# Designing a nanobody against a Rieske domain

The surface covered by this nanobody has two parts: a set of strands with exposed backbone edges and a few charged side chains, and an adjoining group of loops rich in cysteine, proline and leucine. It belongs to a Rieske domain-containing protein from Candidatus Schekmanbacteria. All structures and outcomes here are computed rather than measured, so any statement about binding is a prediction drawn from a modeled interface.

Target sequence: MRRRTFLDYCIGGGVTAWAVLTAYTGLAFLWPTKSSTTEEGSEGTTIALSEIPVGNASKISYKGKPTIVVHTQEGVFALSAICPHLGCLVNWHPDEKQIACPCHAAKFDLRGNVLGGPSPGPLESYKAEIINDQIKIG

Starting nanobody: EVKLVESGGGLVQPGGSLRLSCAASGSISFGKGMGWYRQTPGKQRDLVADIISDGRTEYGDSVKGRFTISRDNTKNTVYLQMNSLKPEDTAVYYCYGVGDDKEAYWGQGTQVTVSS

Computed backbone of the complex, before any changes:
């Protein structure tokens, strides 16, 4: 009885220690050191919200395309910066709340719709949202 | 075939100057504009300067008054004169142009490092 109970403790202790070491080793292996690169920041384009104060815009590159990002009281907007008329880069005009092409005065709203001038079509609009003080595009 | 080739990057002391050049070859029409973007590690490319074939220019807010863009239409070449350089100007500088197809074309980039 006592020898059998002692043997049970030895077997149980050995199995427990092995299970703990196996779990620790497995967690260490699955715990990717240096794998802070599993962060989601690589899937879209992100911009710190502080880089574009309210009322301002910035021209960036999104997927190799010149892109205008506008920050208003209502939210953030991202559009192709290439004017469909002749391909000049557009500018944000905060007083008029319009995007305008400097070459031939094509004008667009924040959804990219033509408001006036010679553009044959709208600016392409991209999904943009504010997440954790970042502007995420796409 | 369209190619944009940058040159003139390098290491410079704060307060110094550099002149970047970008030569375009192929069938790019430069009536749409050419210019420069820059990229610091971990960030997206941001506009530095743009110039249209009629000479109108635009600059990013952080470089106004220090950088000057110009172009030579006969050589299909755009230049960026960078004066009063700061460590914050350290980046890879990319030339771009918008073609007749309304697509953007980019160079491979040239490193500019402003450091003591």
């Amino acid at each position: 009885m006592r020898r059998r109970t002692f043997l049970d403790y030895c077997i149980g202790g050995g199995v427990t220690a092995w299970a703990v070491l196996t779990a620790y080793t497995g967690l260490a292996f699955l715990w990717p050191t240096k794998s802070s690169t599993t962060e989601e920041g690589s899937e879209g384009t992100t911009i710190a919200l502080s880089e574009i104060p309210v009322g301002n815009a910035s021209k960036i590159s999104y997927k190799g395309k010149p892109t205008i990002v506008v920050h208003t009281q209502e939210g953030v907007f991202a559009l192709s910066a290439i004017c469909p008329h002749l391909g000049c880069l557009v500018n944000w005009h905060p007083d008029e709340k319009q995007i305008a092409c400097p070459c031939h005065a094509a004008k667009f709203d924040l959804r990219g719709n033509v408001l006036g001038g010679p553009s044959p079509g709208p600016l392409e609009s991209y999904k943009a949202e504010i997440i954790n003080d970042q502007i995420k595009i796409g | 075939e369209v190619k944009l080739v940058e040159s003139g990057g390098g290491l410079v002391q704060p307060g110094g100057s550099l002149r970047l050049s970008c030569a375009a070859s192929g069938s790019i029409s430069f009536g749409k504009g050419m210019g420069w973007y820059r990229q610091t590690p971990g960030k997206q490319r941001d506009l530095v300067a743009d110039i249209i074939s009629d000479g109108r220019t635009e600059y990013g807010d952080s470089v106004k008054g220090r950088f000057t863009i110009s172009r030579d239409n006969t050589k299909n070449t755009v230049y960026l004169q960078m004066n009063s350089l700061k460590p914050e100007d350290t980046a890879v500088y990319y030339c771009y142009g918008v073609g007749d197809d309304k697509e953007a074309y980019w160079g491979q980039g040239t490193q500019v490092t402003v450091s003591s």

Numbering runs sequentially along each chain, without an antibody numbering scheme. At the start, the binder's framework lies along the strands, where its R45 and L47 form backbone hydrogen bonds with target S61 and K59. Its variable loops, the CDRs, reach toward the target loops around L86 and C103. Mutations are always in the binder, and each design is compared with the baseline, the best design up to that point.

## Design 1: E58D+Y96H+K102S

E58D+Y96H+K102S comes out far behind in the prediction. In CDR2, the shorter D58 keeps the salt bridge to target K59. In CDR3, H96 still meets target L89 and adds P66. The biggest local change is at binder position 102, where lysine lies against target P84 and L86 and hydrogen-bonds to the backbone of P84 and H85. Serine only grazes this loop. Lost reach is a plausible cause, although the three mutations are not separated.

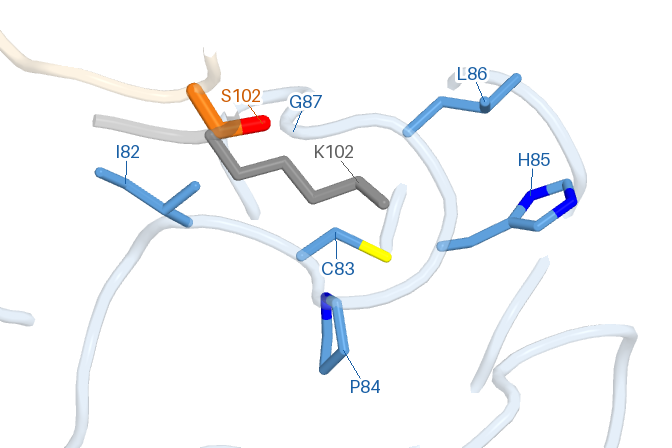
K102S beside target residues I82 to G87, with the old side chain in gray, the new one in orange and the target's residues in blue. Here and below, any dashes link polar atoms that lie close in one sampled model; the text follows the consensus of the predictions, so the two can differ.

## Design 2: Y96V

Y96V is computed to be favorable and becomes the baseline. The tyrosine in CDR3 rests against target L89, whereas valine only brushes P66. Elsewhere, binder D50 gains contact with L89 and a salt bridge to target K59, and binder R56 settles against target P102, though binder I52 leaves C103. Removing the ring may let CDR2 sit better, so a side chain with less contact of its own can still improve the whole.

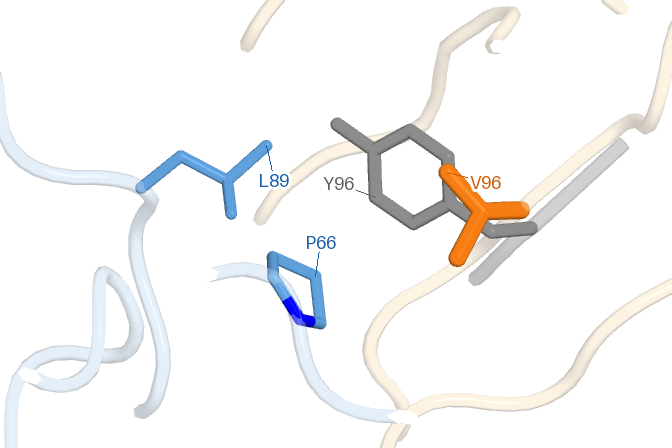
Y96V with target P66 and L89.

## Design 3: K32M+D100Y

This pair is predicted to be helpful, and both mutations are carried forward. In CDR1, methionine keeps the lysine's contacts with target L86, G87 and C88 and extends to C103. Binder I52 also gains C88 and C103. A flexible, uncharged side chain suits such a nonpolar patch. Position 100 in CDR3 has no steady target contact as either residue, which makes M32 the easier explanation, but neither mutation is tested alone.

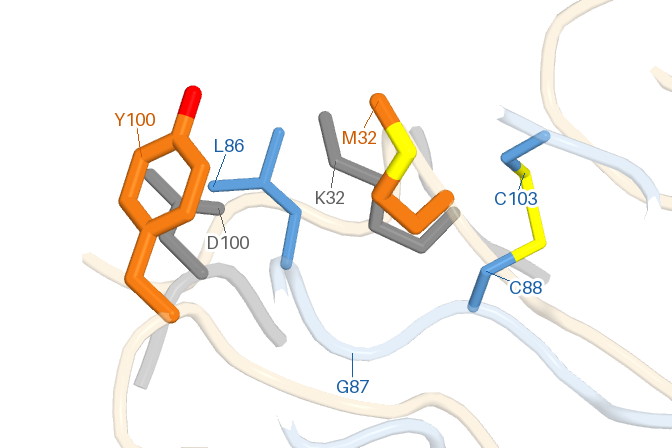
K32M+D100Y with target L86, G87, C88 and C103.

## Design 4: D50Y+K102W+E103K

The prediction for D50Y+K102W+E103K is strongly unfavorable. The model cannot place the binder with confidence, so there are no new contacts to interpret. In the baseline, D50 pairs with target K59, K102 lies along the target's P84 loop, and E103 in CDR3 skims target K65. Two large rings and a charge reversal near a lysine could each be disruptive.

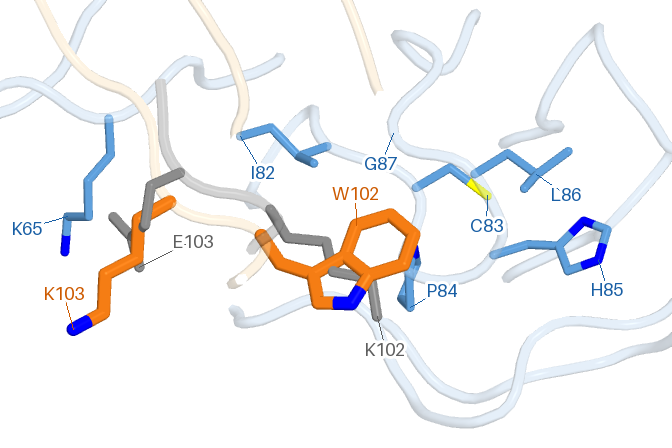
K102W+E103K with target K65 and residues I82 to G87.

## Design 5: D50I+R56I

With D50I+R56I, the design comes out behind in the prediction. I50 keeps the contact with target L89 but cannot form the salt bridge to K59. I56 loses the arginine's hydrogen bond to the backbone of target P102 and is left at its fringe. Both CDR2 mutations give up a polar interaction without adding a nonpolar partner, which probably accounts for the decline.

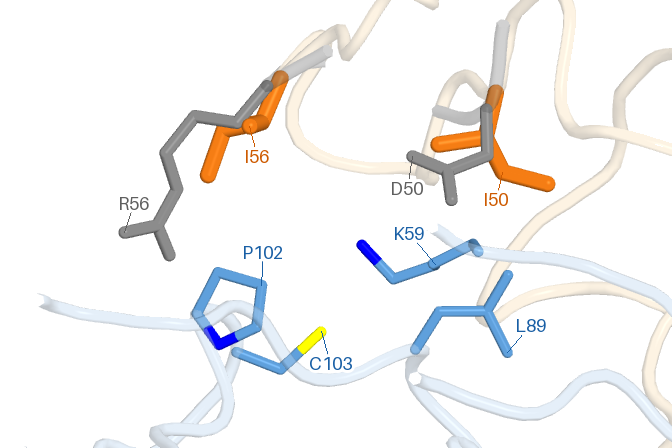
D50I+R56I with target K59, L89, P102 and C103.

## Design 6: R56Y+E58Y

R56Y+E58Y is predicted to be harmless, with no clear gain, and the baseline stands. Y56 lies against target P102 without the arginine's backbone hydrogen bond. Y58 exchanges the salt bridge for packing against target K59 and N91. The rings may compensate for the lost bonds, or those bonds may contribute little.

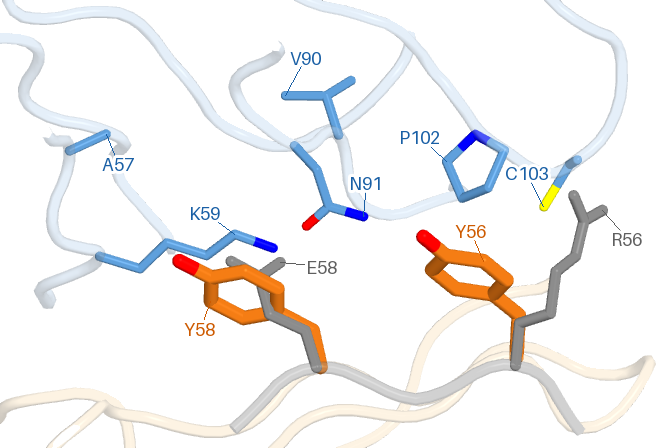
R56Y+E58Y with target K59, N91, P102 and their neighbors.

## Design 7: R56F+E58M+K102Y

Together, these mutations are computed to be unfavorable. F56 touches target P102 without a hydrogen bond, and M58 leaves target K59 for N91. Y102 keeps the lysine's contacts with target I82, P84 and L86, adds H85 and G87, and hydrogen-bonds to the backbone of H85 as well as P84. The losses in CDR2 might outweigh that wider coverage, or the tyrosine might itself be costly.

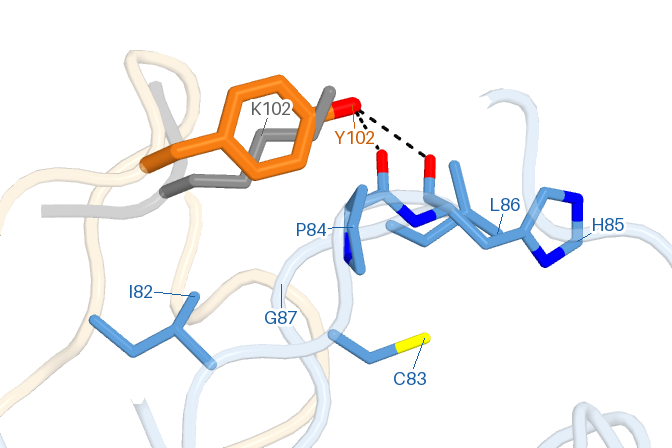
K102Y with target residues I82 to G87.

## Design 8: E58T

E58T comes out about level in the prediction and is not adopted. Threonine replaces the salt bridge to target K59 with a hydrogen bond to target N91. As with the tyrosine in design 6, binder position 58 does not appear to need a negative charge, perhaps because binder D50 already pairs with K59.

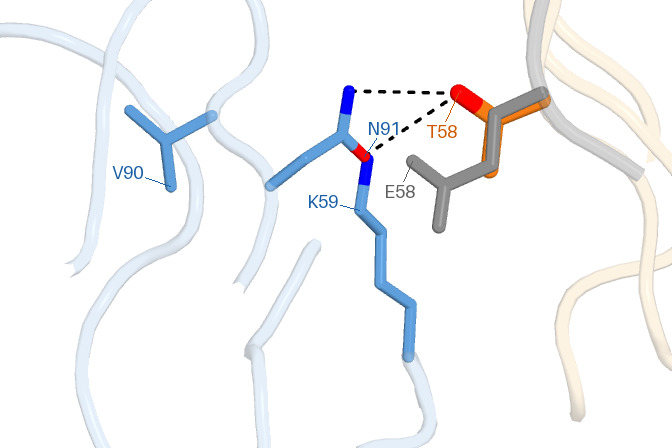
E58T with target K59, V90 and N91.

## Design 9: K102Y

On its own, K102Y is predicted to be harmful. Tyrosine gains target H85 and G87 and a hydrogen bond to the H85 backbone, but loses I82, while binder W106 loses target P66. This mutation could therefore account for the decline in design 7. Since I82 is retained there, losing it is not a sufficient explanation. Lysine's charge or flexibility may matter, but the contacts do not settle why.

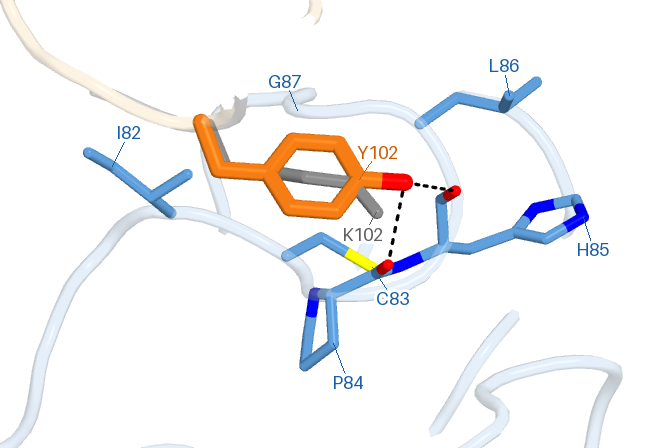
K102Y alone, beside target P84, H85, L86 and their loop neighbors.

## Design 10: V98Y

V98Y falls far behind in the prediction. This CDR3 valine fits against target I82 and G87, whereas tyrosine lies against P66 and L89. Other contacts disappear too: binder I52 loses target C88 and C103, and binder W106 loses P66. The ring seems too large for the valine's site and probably shifts neighboring parts of the interface.

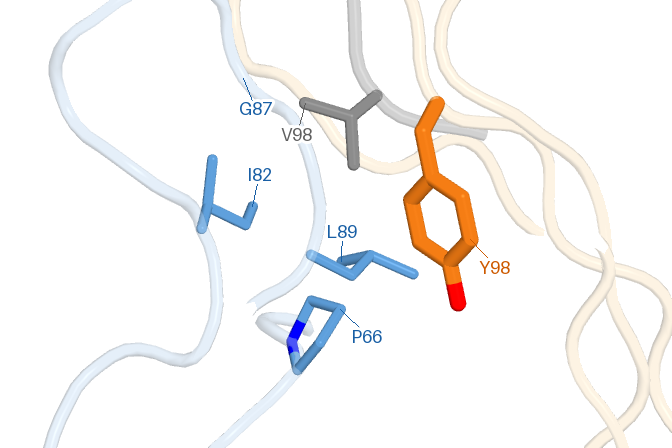
V98Y with target P66, I82, G87 and L89.

## Design 11: I52V+R56K+V96L

I52V+R56K+V96L is computed to be favorable, and all three enter the baseline. V52 keeps the isoleucine's contacts with target C88, P102 and C103. K56 preserves the hydrogen bond to the P102 backbone, though with less packing. L96 makes firm contact with target P66, which valine only brushes. Binder G33 also gains a backbone hydrogen bond with target G87, and binder V98 reaches L89. These small size adjustments may seat the loops more closely, but no one mutation can be credited.

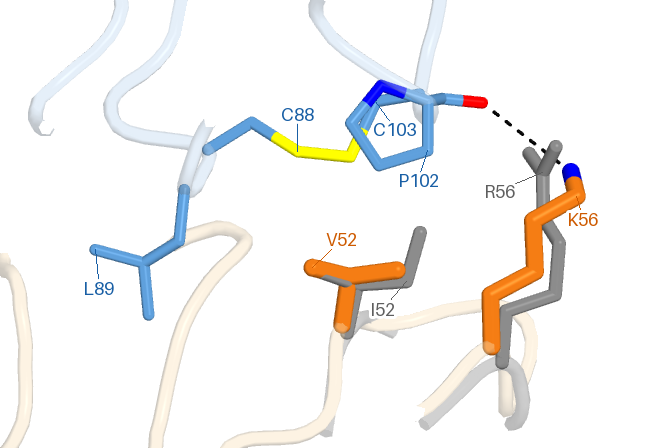
I52V+R56K with target C88, L89, P102 and C103.

## Design 12: K102Y

On the updated baseline, K102Y is computed to be unfavorable. Lysine here lies against target I82, P84, L86 and G87, with no backbone hydrogen bond. Tyrosine trades I82 for H85 and bonds to its backbone, yet does not benefit. The preference for lysine thus holds in two backgrounds and does not seem to rest on hydrogen bonding.

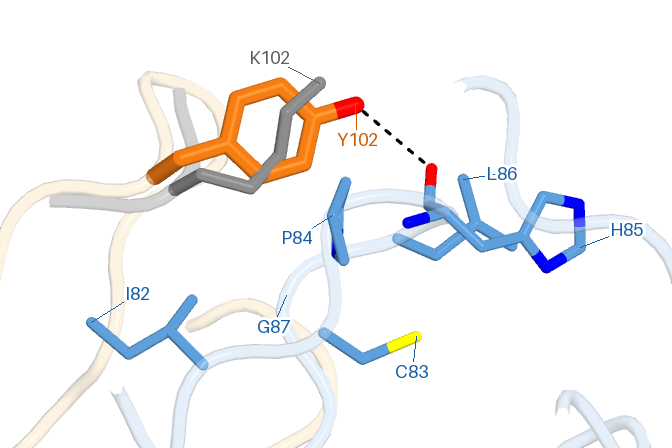
K102Y on the updated baseline, with target residues I82 to G87.

## Design 13: G33A+E58D

The predicted effect of G33A+E58D is neutral, so the baseline is unchanged. In CDR1, alanine loses the glycine's backbone hydrogen bond to target G87, while its methyl group meets C88 and L89. D58 keeps the salt bridge to target K59. Packing gained may balance the bond lost.

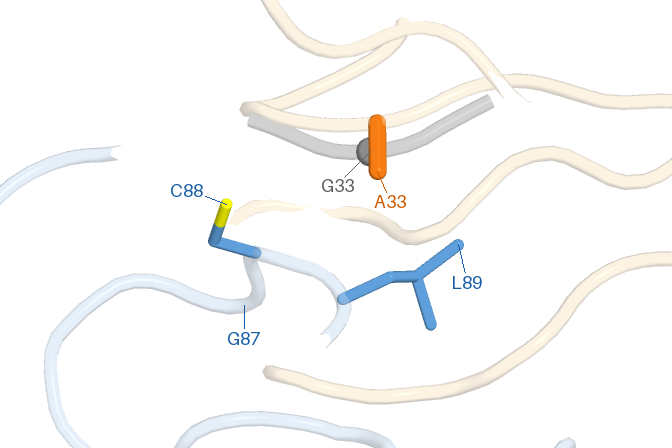
G33A with target G87, C88 and L89.

## Design 14: E58D+V98I

E58D+V98I is predicted to be harmless but brings no advantage, and it is not kept. D58 retains target K59 and adds N91. I98 covers the same target residues as valine, I82, G87 and L89, although binder G33 loses its bond to G87. The site apparently has room for one more carbon, in contrast to the ring of design 10.

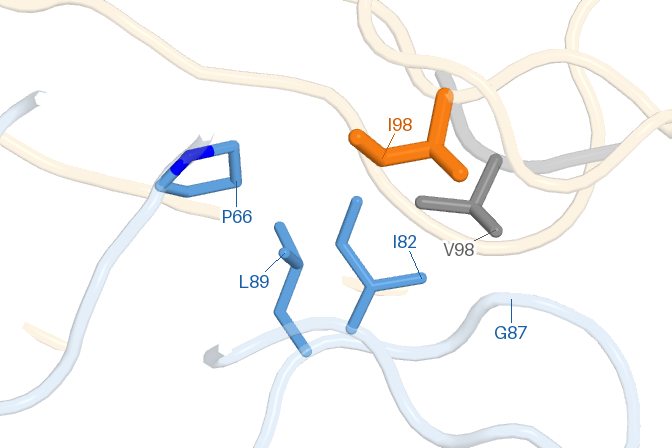
V98I with target P66, I82, G87 and L89.

## Design 15: L96F+V98A+K102D

This set of CDR3 mutations is predicted to be very harmful. F96 adds target L89 to the contact with P66, while the smaller A98 loses L89. D102 abandons target I82, P84, L86 and G87 and makes a backbone hydrogen bond with K65. New backbone bonds from binder M32 to target L86 and G87 do not make up the difference. Losing the lysine fits the earlier results, but the ring at 96 and the smaller residue at 98 may also contribute.

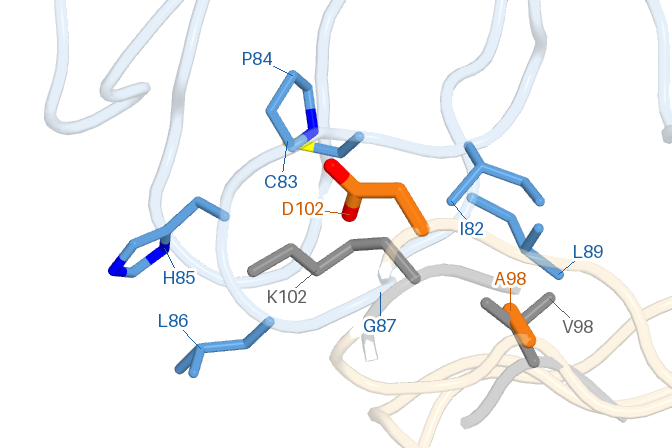
V98A+K102D with target residues I82 to G87 and L89.

## Design 16: G33A

G33A alone is computed to make little difference and is not carried forward. Alanine again exchanges the backbone bond to target G87 for contact with C88 and L89. Binder E58 also loses its salt bridge to target K59 without an evident net cost, consistent with design 8.

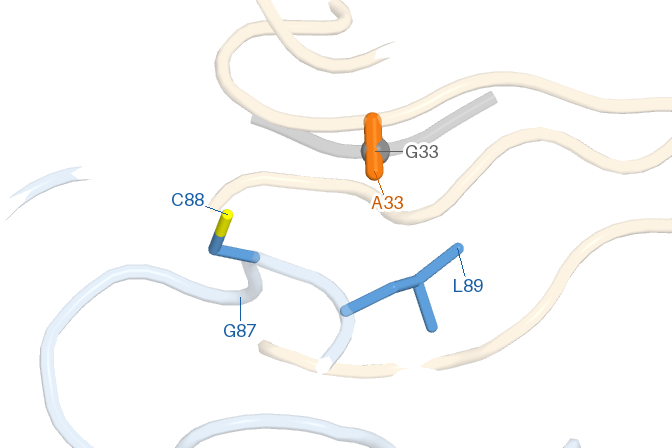
G33A alone, beside target G87, C88 and L89.

## The resulting nanobody

Design 11 is the best overall and comes out far ahead of the start in the prediction, with a confidently modeled interface. It differs from the start by K32M+I52V+R56K+Y96L+D100Y.

Final sequence: EVKLVESGGGLVQPGGSLRLSCAASGSISFGMGMGWYRQTPGKQRDLVADIVSDGKTEYGDSVKGRFTISRDNTKNTVYLQMNSLKPEDTAVYYCLGVGYDKEAYWGQGTQVTVSS

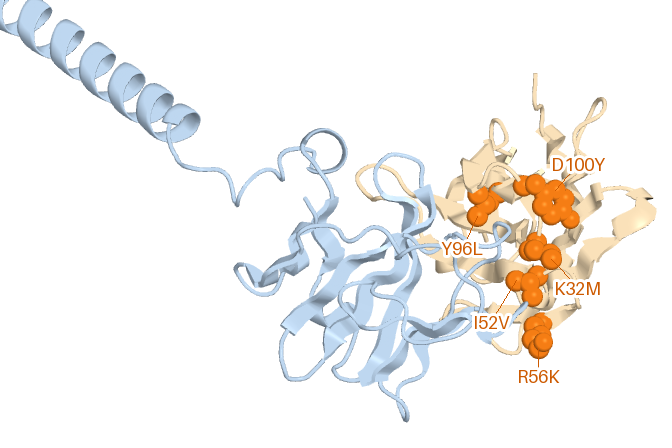
The whole final complex, with the target in pale blue, the binder in pale orange and side chains that differ from the start as orange spheres.

## What this target wants from a binder

The predicted interface rests partly on framework residues that these designs never vary. Binder R45 and L47 bond to the target backbone at S61 and K59, Y37 and Q44 meet target I60, K43 pairs with target E51, and W106 bonds to the backbone of target G64.

Against the target loops, the predictions favor nonpolar binder side chains of moderate size: methionine at 32 and valine at 52 near target C88 and C103, valine or leucine at 96 near P66, and valine or isoleucine at 98 near I82 and L89. They favor keeping lysine at binder position 102, along target P84 and L86, since every design that replaces it falls behind. Aspartate at 50, facing target K59, also looks worth keeping, though it is only ever changed alongside other residues.

There is more freedom elsewhere in the binder. Position 33 accepts glycine or alanine, and 58 accepts acidic or uncharged polar residues. At 56, lysine or arginine can bond to the backbone of target P102, and tyrosine is tolerated in combination with Y58.

The predictions argue against aromatic rings at binder positions 96, 98 and 102, and against making 50 and 56 both nonpolar. They also argue against choosing a side chain only because it touches more of the target.